The binder covers a patch of β-strands and loops on a bacterial YwqK family antitoxin, part of a toxin-antitoxin system. This surface mixes hydrophobic and aromatic side chains with several positive charges.

Target sequence: MYCFTLIYLLVINIIFGQDEVQINNLIIKDDIYYQPLDTKPYTGRIIDINNDGNIILETNCNRGEINGPWIAWYDNGEKKYEGHYKNGYKDGLWKGWHDSGKLWKEGFYFYDKKEGTWIYWYLNGNKQELKTYRNGKLNGPIKKWYSNGQQKMEGFYKEISEYGISSKYGKWVFYLNKSGTARISKYYASN

Starting minibinder, 65 residues: MEINIDNVDIDKMSREELAVLFGGLVFIVLMDEEKSDKVYDYVMNDPDAREKAKKEIRKLLKKLN

Predicted structure:
Amino acid sequence: MYCFTLIYLLVINIIFGQDEVQINNLIIKDDIYYQPLDTKPYTGRIIDINNDGNIILETNCNRGEINGPWIAWYDNGEKKYEGHYKNGYKDGLWKGWHDSGKLWKEGFYFYDKKEGTWIYWYLNGNKQELKTYRNGKLNGPIKKWYSNGQQKMEGFYKEISEYGISSKYGKWVFYLNKSGTARISKYYASN
Amino acid sequence: MEINIDNVDIDKMSREELAVLFGGLVFIVLMDEEKSDKVYDYVMNDPDAREKAKKEIRKLLKKLN
């Protein structure tokens, strides 16, 4: 009886088995994922499941490095984050959402470093911030808004140092919400 | 109205200019949006505000340097 049950379970797993592993069953050593007692880095699908049995994280691993699509969800089923990893690094377009399902942030990564324009939104759907990055450092325009949609601040960061130090550059403008049109400005040293 | 805080002559400013400057400095130096609105309203509406505002503006400008 027990032997036949084990054989049926093995046959079912062979035919309908999954090659996925829950993330809490993986061991990480030097940024490489392994299954317990396995000397080879893990290759396969990775998931995380909440207490209700719903998937809240899904990605893939290639020889111990996260690689390919990466998706996370809130417990309420709304998407939380979506993007890609390439050989263990965030790469390409990444998006994040509020738990209401409204967009929270989006932008690009290159080797885990923010690159280009990043946009952030308030819960009400209005823009909150726009930041420009190069190699993970602020470089280029920066803008901020009040939650009512009115502009709050605009300026520019410049990466001048060979070590990637970002500093304020040029004209910076700060808008008073009360007036709607009143603002102060400050100039930062030009190169 | 735009006030460039790098080049201000506080003693020659109008009431409205002082309100904008004071509110703006509170906003960027103290990072306090609510207080920024209150000091703006104070300068615009209180007949005794001018000299008190100039004193506080000078303090805030000193913190920027």

The binder's short opening strand pairs with the target's backbone at Arg183 and Ser185. Its first helix lies against target Phe174 and Ile184, and its second reaches Tyr146 and Lys178. Every structure and outcome here is computed, not measured in a lab. All swaps are in the binder, each made on the best design so far.

## Candidate 1

Problem: Is M1T a favourable change for predicted binding?

Solution: No, it is unfavourable. Threonine keeps methionine's backbone hydrogen bond to target Arg183 and adds one to Thr181, so the contacts don't explain the decline. Met1 stays.

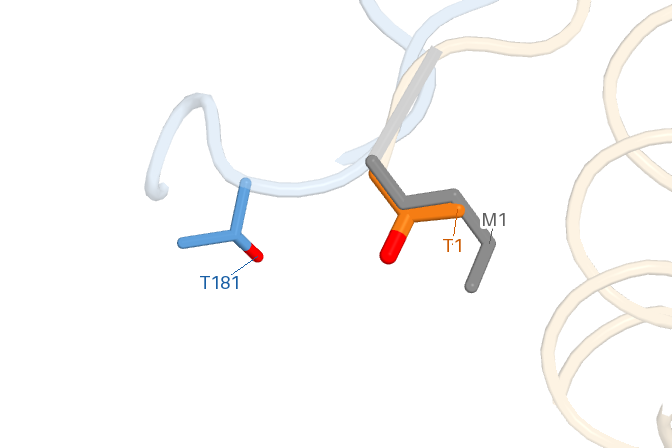
M1T beside target Thr181, with the old side chain gray, the new one orange and the target blue. Here and below, any dashes link polar atoms that lie close in one sampled model; the text goes by what most predictions agree on, which may be fewer bonds.

## Candidate 2

Problem: Does D6E+L25Y+I28A cost us any predicted binding?

Solution: Yes, a great deal, and the binder can no longer be placed reliably. Its Asp6 had a salt bridge to target Lys186, while Ile28 rested on the target's Phe174 and Ile184. Alanine may leave that patch poorly covered, but any of the swaps could be responsible.

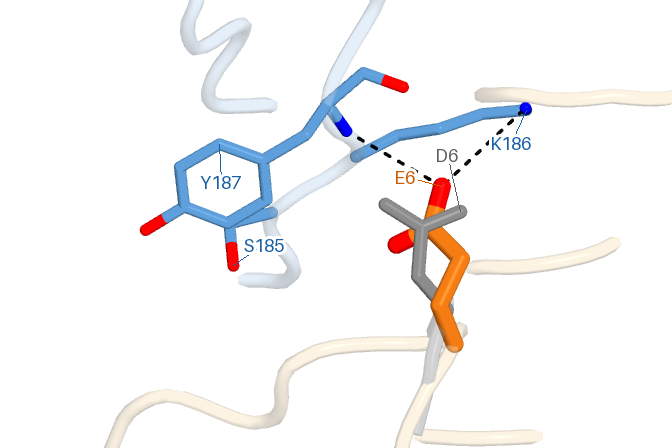
D6E with target Ser185, Lys186 and Tyr187.

## Candidate 3

Problem: Does L25R+E33F+S36Q improve predicted binding?

Solution: No, it makes it far worse, with no dependable pose. The original residues lie by target Ile184, Tyr146 and Leu176, respectively. A charged arginine may suit hydrophobic Ile184 poorly, though its effect isn't isolated.

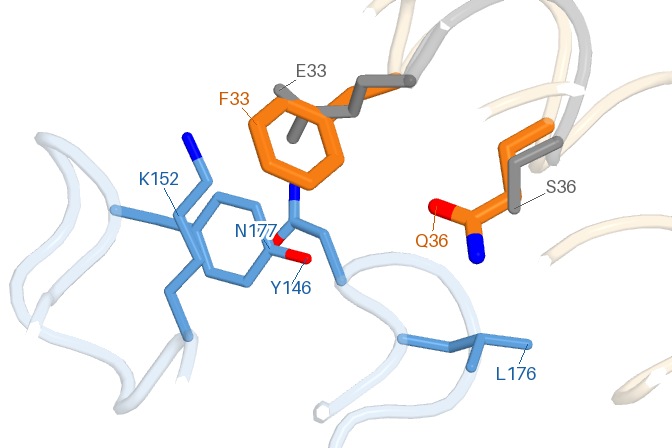
E33F+S36Q laid onto the earlier pose, with target Tyr146, Lys152, Leu176 and Asn177.

## Candidate 4

Problem: Could L25Q be favourable for modelled binding?

Solution: No, it is strongly unfavourable. Binder Leu25 only grazes target Ile184, yet polar glutamine leaves the pose uncertain. The leucine may help support the binder's own fold.

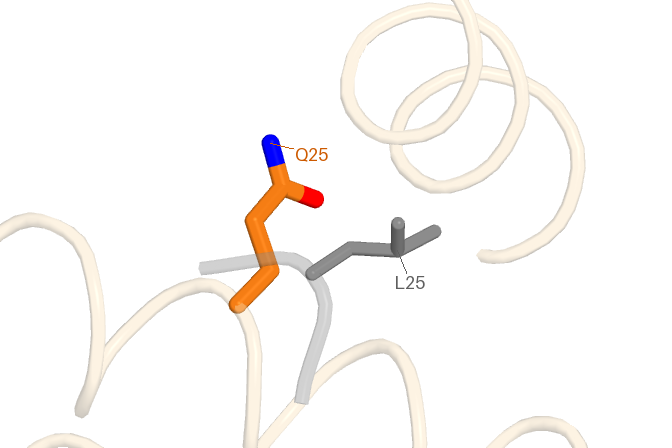
L25Q, with no target residue near enough to draw.

## Candidate 5

Problem: Is I3V+G23H+Y40K expected to cost any binding?

Solution: Yes, it loses ground, and its placement is unclear. Binder Ile3 belonged to the strand pairing, Gly23 skimmed target Leu176, and Tyr40 leaned on target Lys178. Crowding by histidine or repulsion between lysines is plausible.

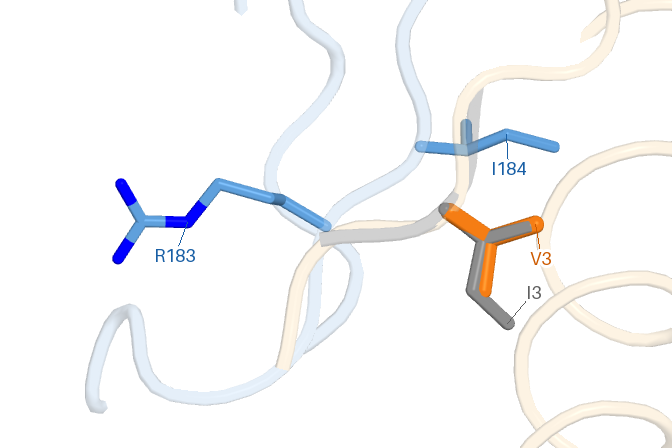
I3V with target Arg183 and Ile184.

## Candidate 6

Problem: Does L25M improve computed binding?

Solution: No, it makes it worse. The light touch on target Ile184 disappears. Hydrophobic methionine does less harm than glutamine, suggesting that both leucine's greasiness and its shape matter. The starting design still stands.

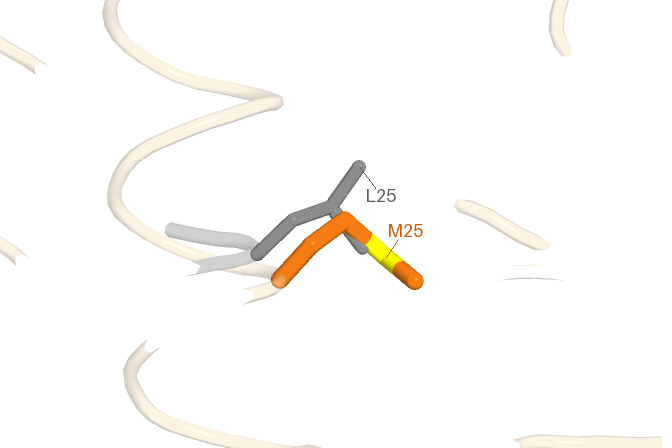
L25M, with no target residue in drawing range.

## Candidate 7

Problem: Would you call I28L favourable for predicted binding?

Solution: Yes, and it becomes the best design so far. Leucine covers target Phe174 and Ile184 as isoleucine did, while binder Tyr40 gains contact with target Leu176. Moving the side chain's branch outward may let the helices settle better.

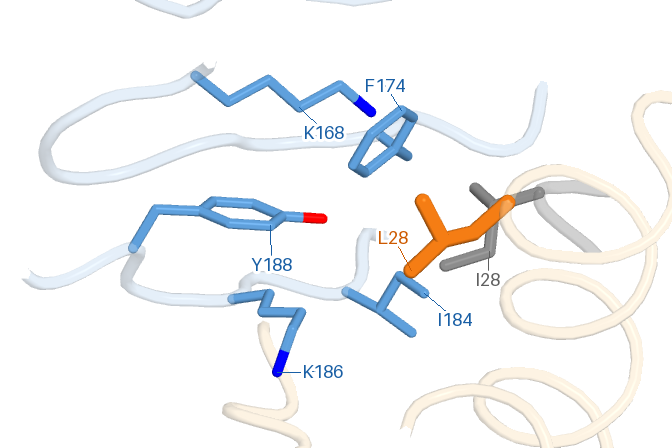
I28L with target Phe174, Ile184, Lys186 and Tyr188.

## Candidate 8

Problem: Does E2D cost us anything in modelled binding?

Solution: Yes, a lot, and no trustworthy pose remains. Binder Glu2 formed salt bridges with target Lys171 and Arg183, plus a hydrogen bond to Ser185. Aspartate keeps the charge but, one carbon shorter, probably cannot span that network.

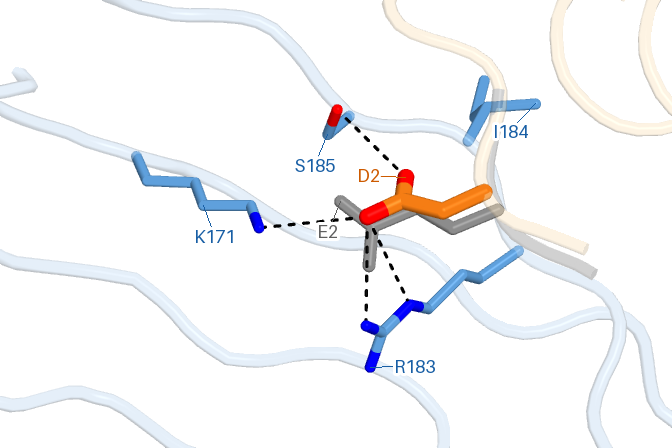
E2D with target Lys171, Arg183, Ile184 and Ser185.

## Candidate 9

Problem: Does F27L improve predicted binding?

Solution: Yes, and it is carried forward with I28L. Leucine gives up target Lys152 but keeps Phe174. Meanwhile binder Val20, Leu25 and Leu28 gain packing against target Arg183, Ile184 and Lys186, respectively. A smaller side chain may seat the helix more snugly.

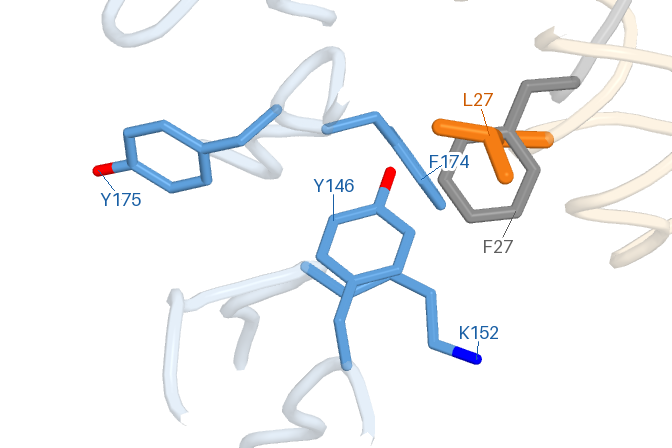
F27L with target Tyr146, Lys152, Phe174 and Tyr175.

## Candidate 10

Problem: Is I3V+G24D+L27M favourable for computed binding?

Solution: No, it is very unfavourable, and the pose becomes doubtful. Binder Gly24 sat close to target Phe174, Leu176 and Ile184, probably an awkward place for a charge. The swaps in the paired strand and against Phe174 may also contribute.

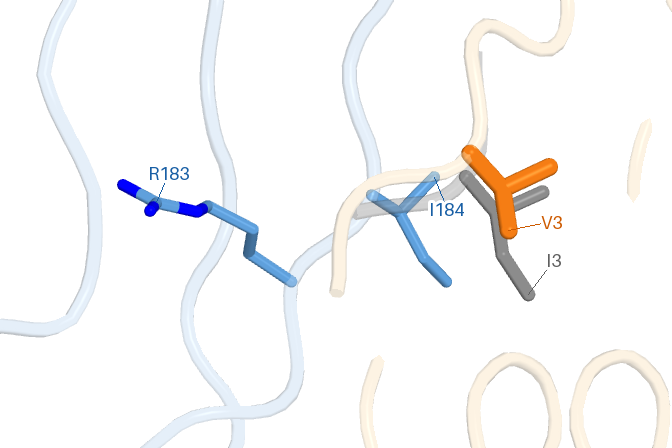
I3V beside target Arg183 and Ile184.

## Candidate 11

Problem: Does L21V+E33R+Y40W cost any predicted binding?

Solution: Yes, it does. Valine and tryptophan keep their predecessors' partners, but binder Arg33 loses the glutamate's salt bridge to target Lys152. Placing like charges together may outweigh contacts gained elsewhere, though the swaps can't be separated.

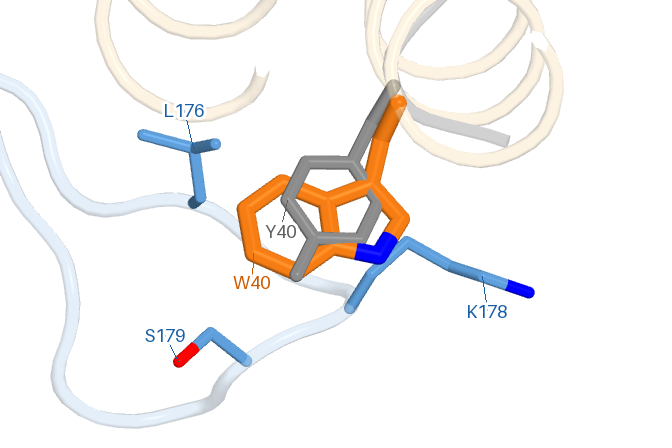
Y40W with target Leu176, Lys178 and Ser179.

## Candidate 12

Problem: Does D37S improve modelled binding?

Solution: No, it's roughly neutral. Serine drops the aspartate's packing against target Lys178, which suggests that this contact adds little. Asp37 stays.

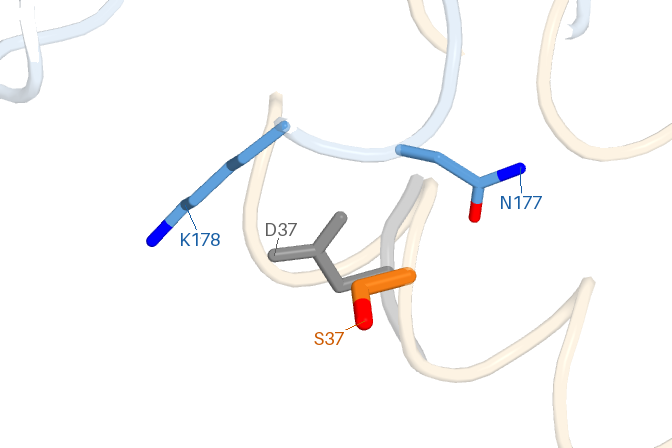
D37S with target Asn177 and Lys178.

## Candidate 13

Problem: Could you say whether L28F favours predicted binding?

Solution: It is neutral, neither helpful nor harmful. The ring keeps target Phe174, Ile184 and Lys186 and also reaches Tyr188. There seems to be room for bulk but little reward, so Leu28 remains.

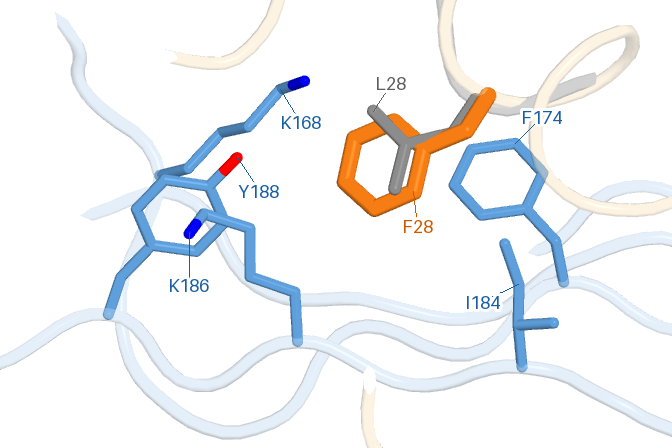
L28F with target Phe174, Ile184, Lys186 and Tyr188.

## Candidate 14

Problem: Does D41E cost us any computed binding?

Solution: No, it roughly holds. The salt bridge to target Lys178 fades to a glancing contact, and binder Val20 leaves target Arg183. Neither contact appears essential, but the swap is not kept.

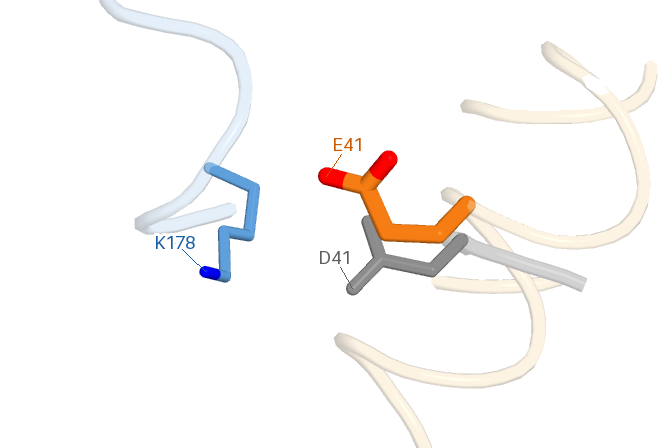
D41E with target Lys178.

## Candidate 15

Problem: Does F22Y+M31E+E33D improve predicted binding?

Solution: Yes, and all three swaps are kept. Binder Asp33 retains contact with target Tyr146 and the salt bridge to Lys152, and now packs against that lysine too. Glu31 only brushes target Lys144, where methionine packed, though its charge may suit the lysine. Binder position 22 makes no lasting target contact either way. No single swap can claim the gain.

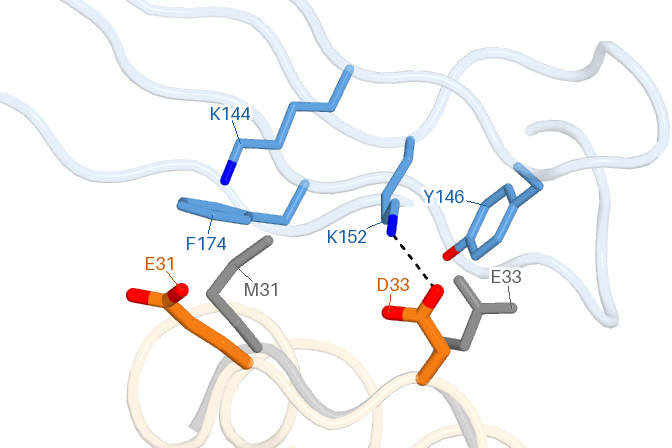
M31E+E33D with target Lys144, Tyr146, Lys152 and Phe174.

## Candidate 16

Problem: Is D6W+V20I+D37N favourable for modelled binding?

Solution: No, it is unfavourable. Binder Trp6 rests on target Tyr187 but forfeits aspartate's hydrogen bond there and its salt bridge to Lys186. Binder Ile20 loses target Leu176, while Asn37 still meets target Lys178. Any of these losses could matter.

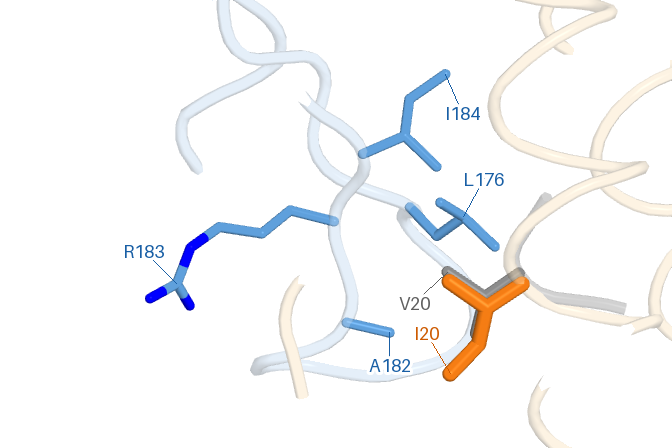
V20I with target Leu176, Ala182, Arg183 and Ile184.

## What this target wants

The overall best is candidate 15, carrying F22Y+F27L+I28L+M31E+E33D. It is predicted to be far better than the start, with a confidently modelled interface.

Final sequence: MEINIDNVDIDKMSREELAVLYGGLVLLVLEDDEKSDKVYDYVMNDPDAREKAKKEIRKLLKKLN

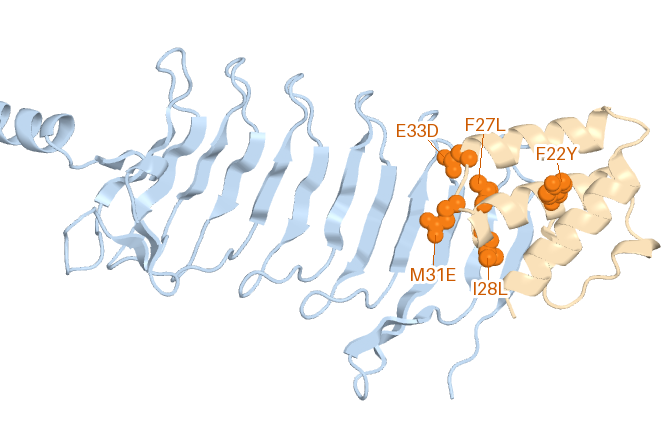
The final complex, with the target pale blue, the binder pale orange and changed side chains as orange spheres.

The predictions favour a binder whose opening residues pair with the target's backbone at Arg183 and Ser185. They also favour acids facing the target's positive charges: a long glutamate at position 2 for Lys171 and Arg183 and, less certainly, aspartates at 6 for Lys186 and at 33 for Lys152.

Over target Phe174 and Ile184, they prefer leucine at binder position 27 and leucine or phenylalanine at 28, supported by Leu25. Binder Val20 and Tyr40 cover target Leu176, while positions 37 and 41 tolerate the modest swaps tried.

They argue against shortening binder Glu2, replacing Leu25 or putting threonine at position 1. Combined swaps also suggest avoiding bulk or charge at binder Gly23 and Gly24, and positive side chains opposite the target's lysines.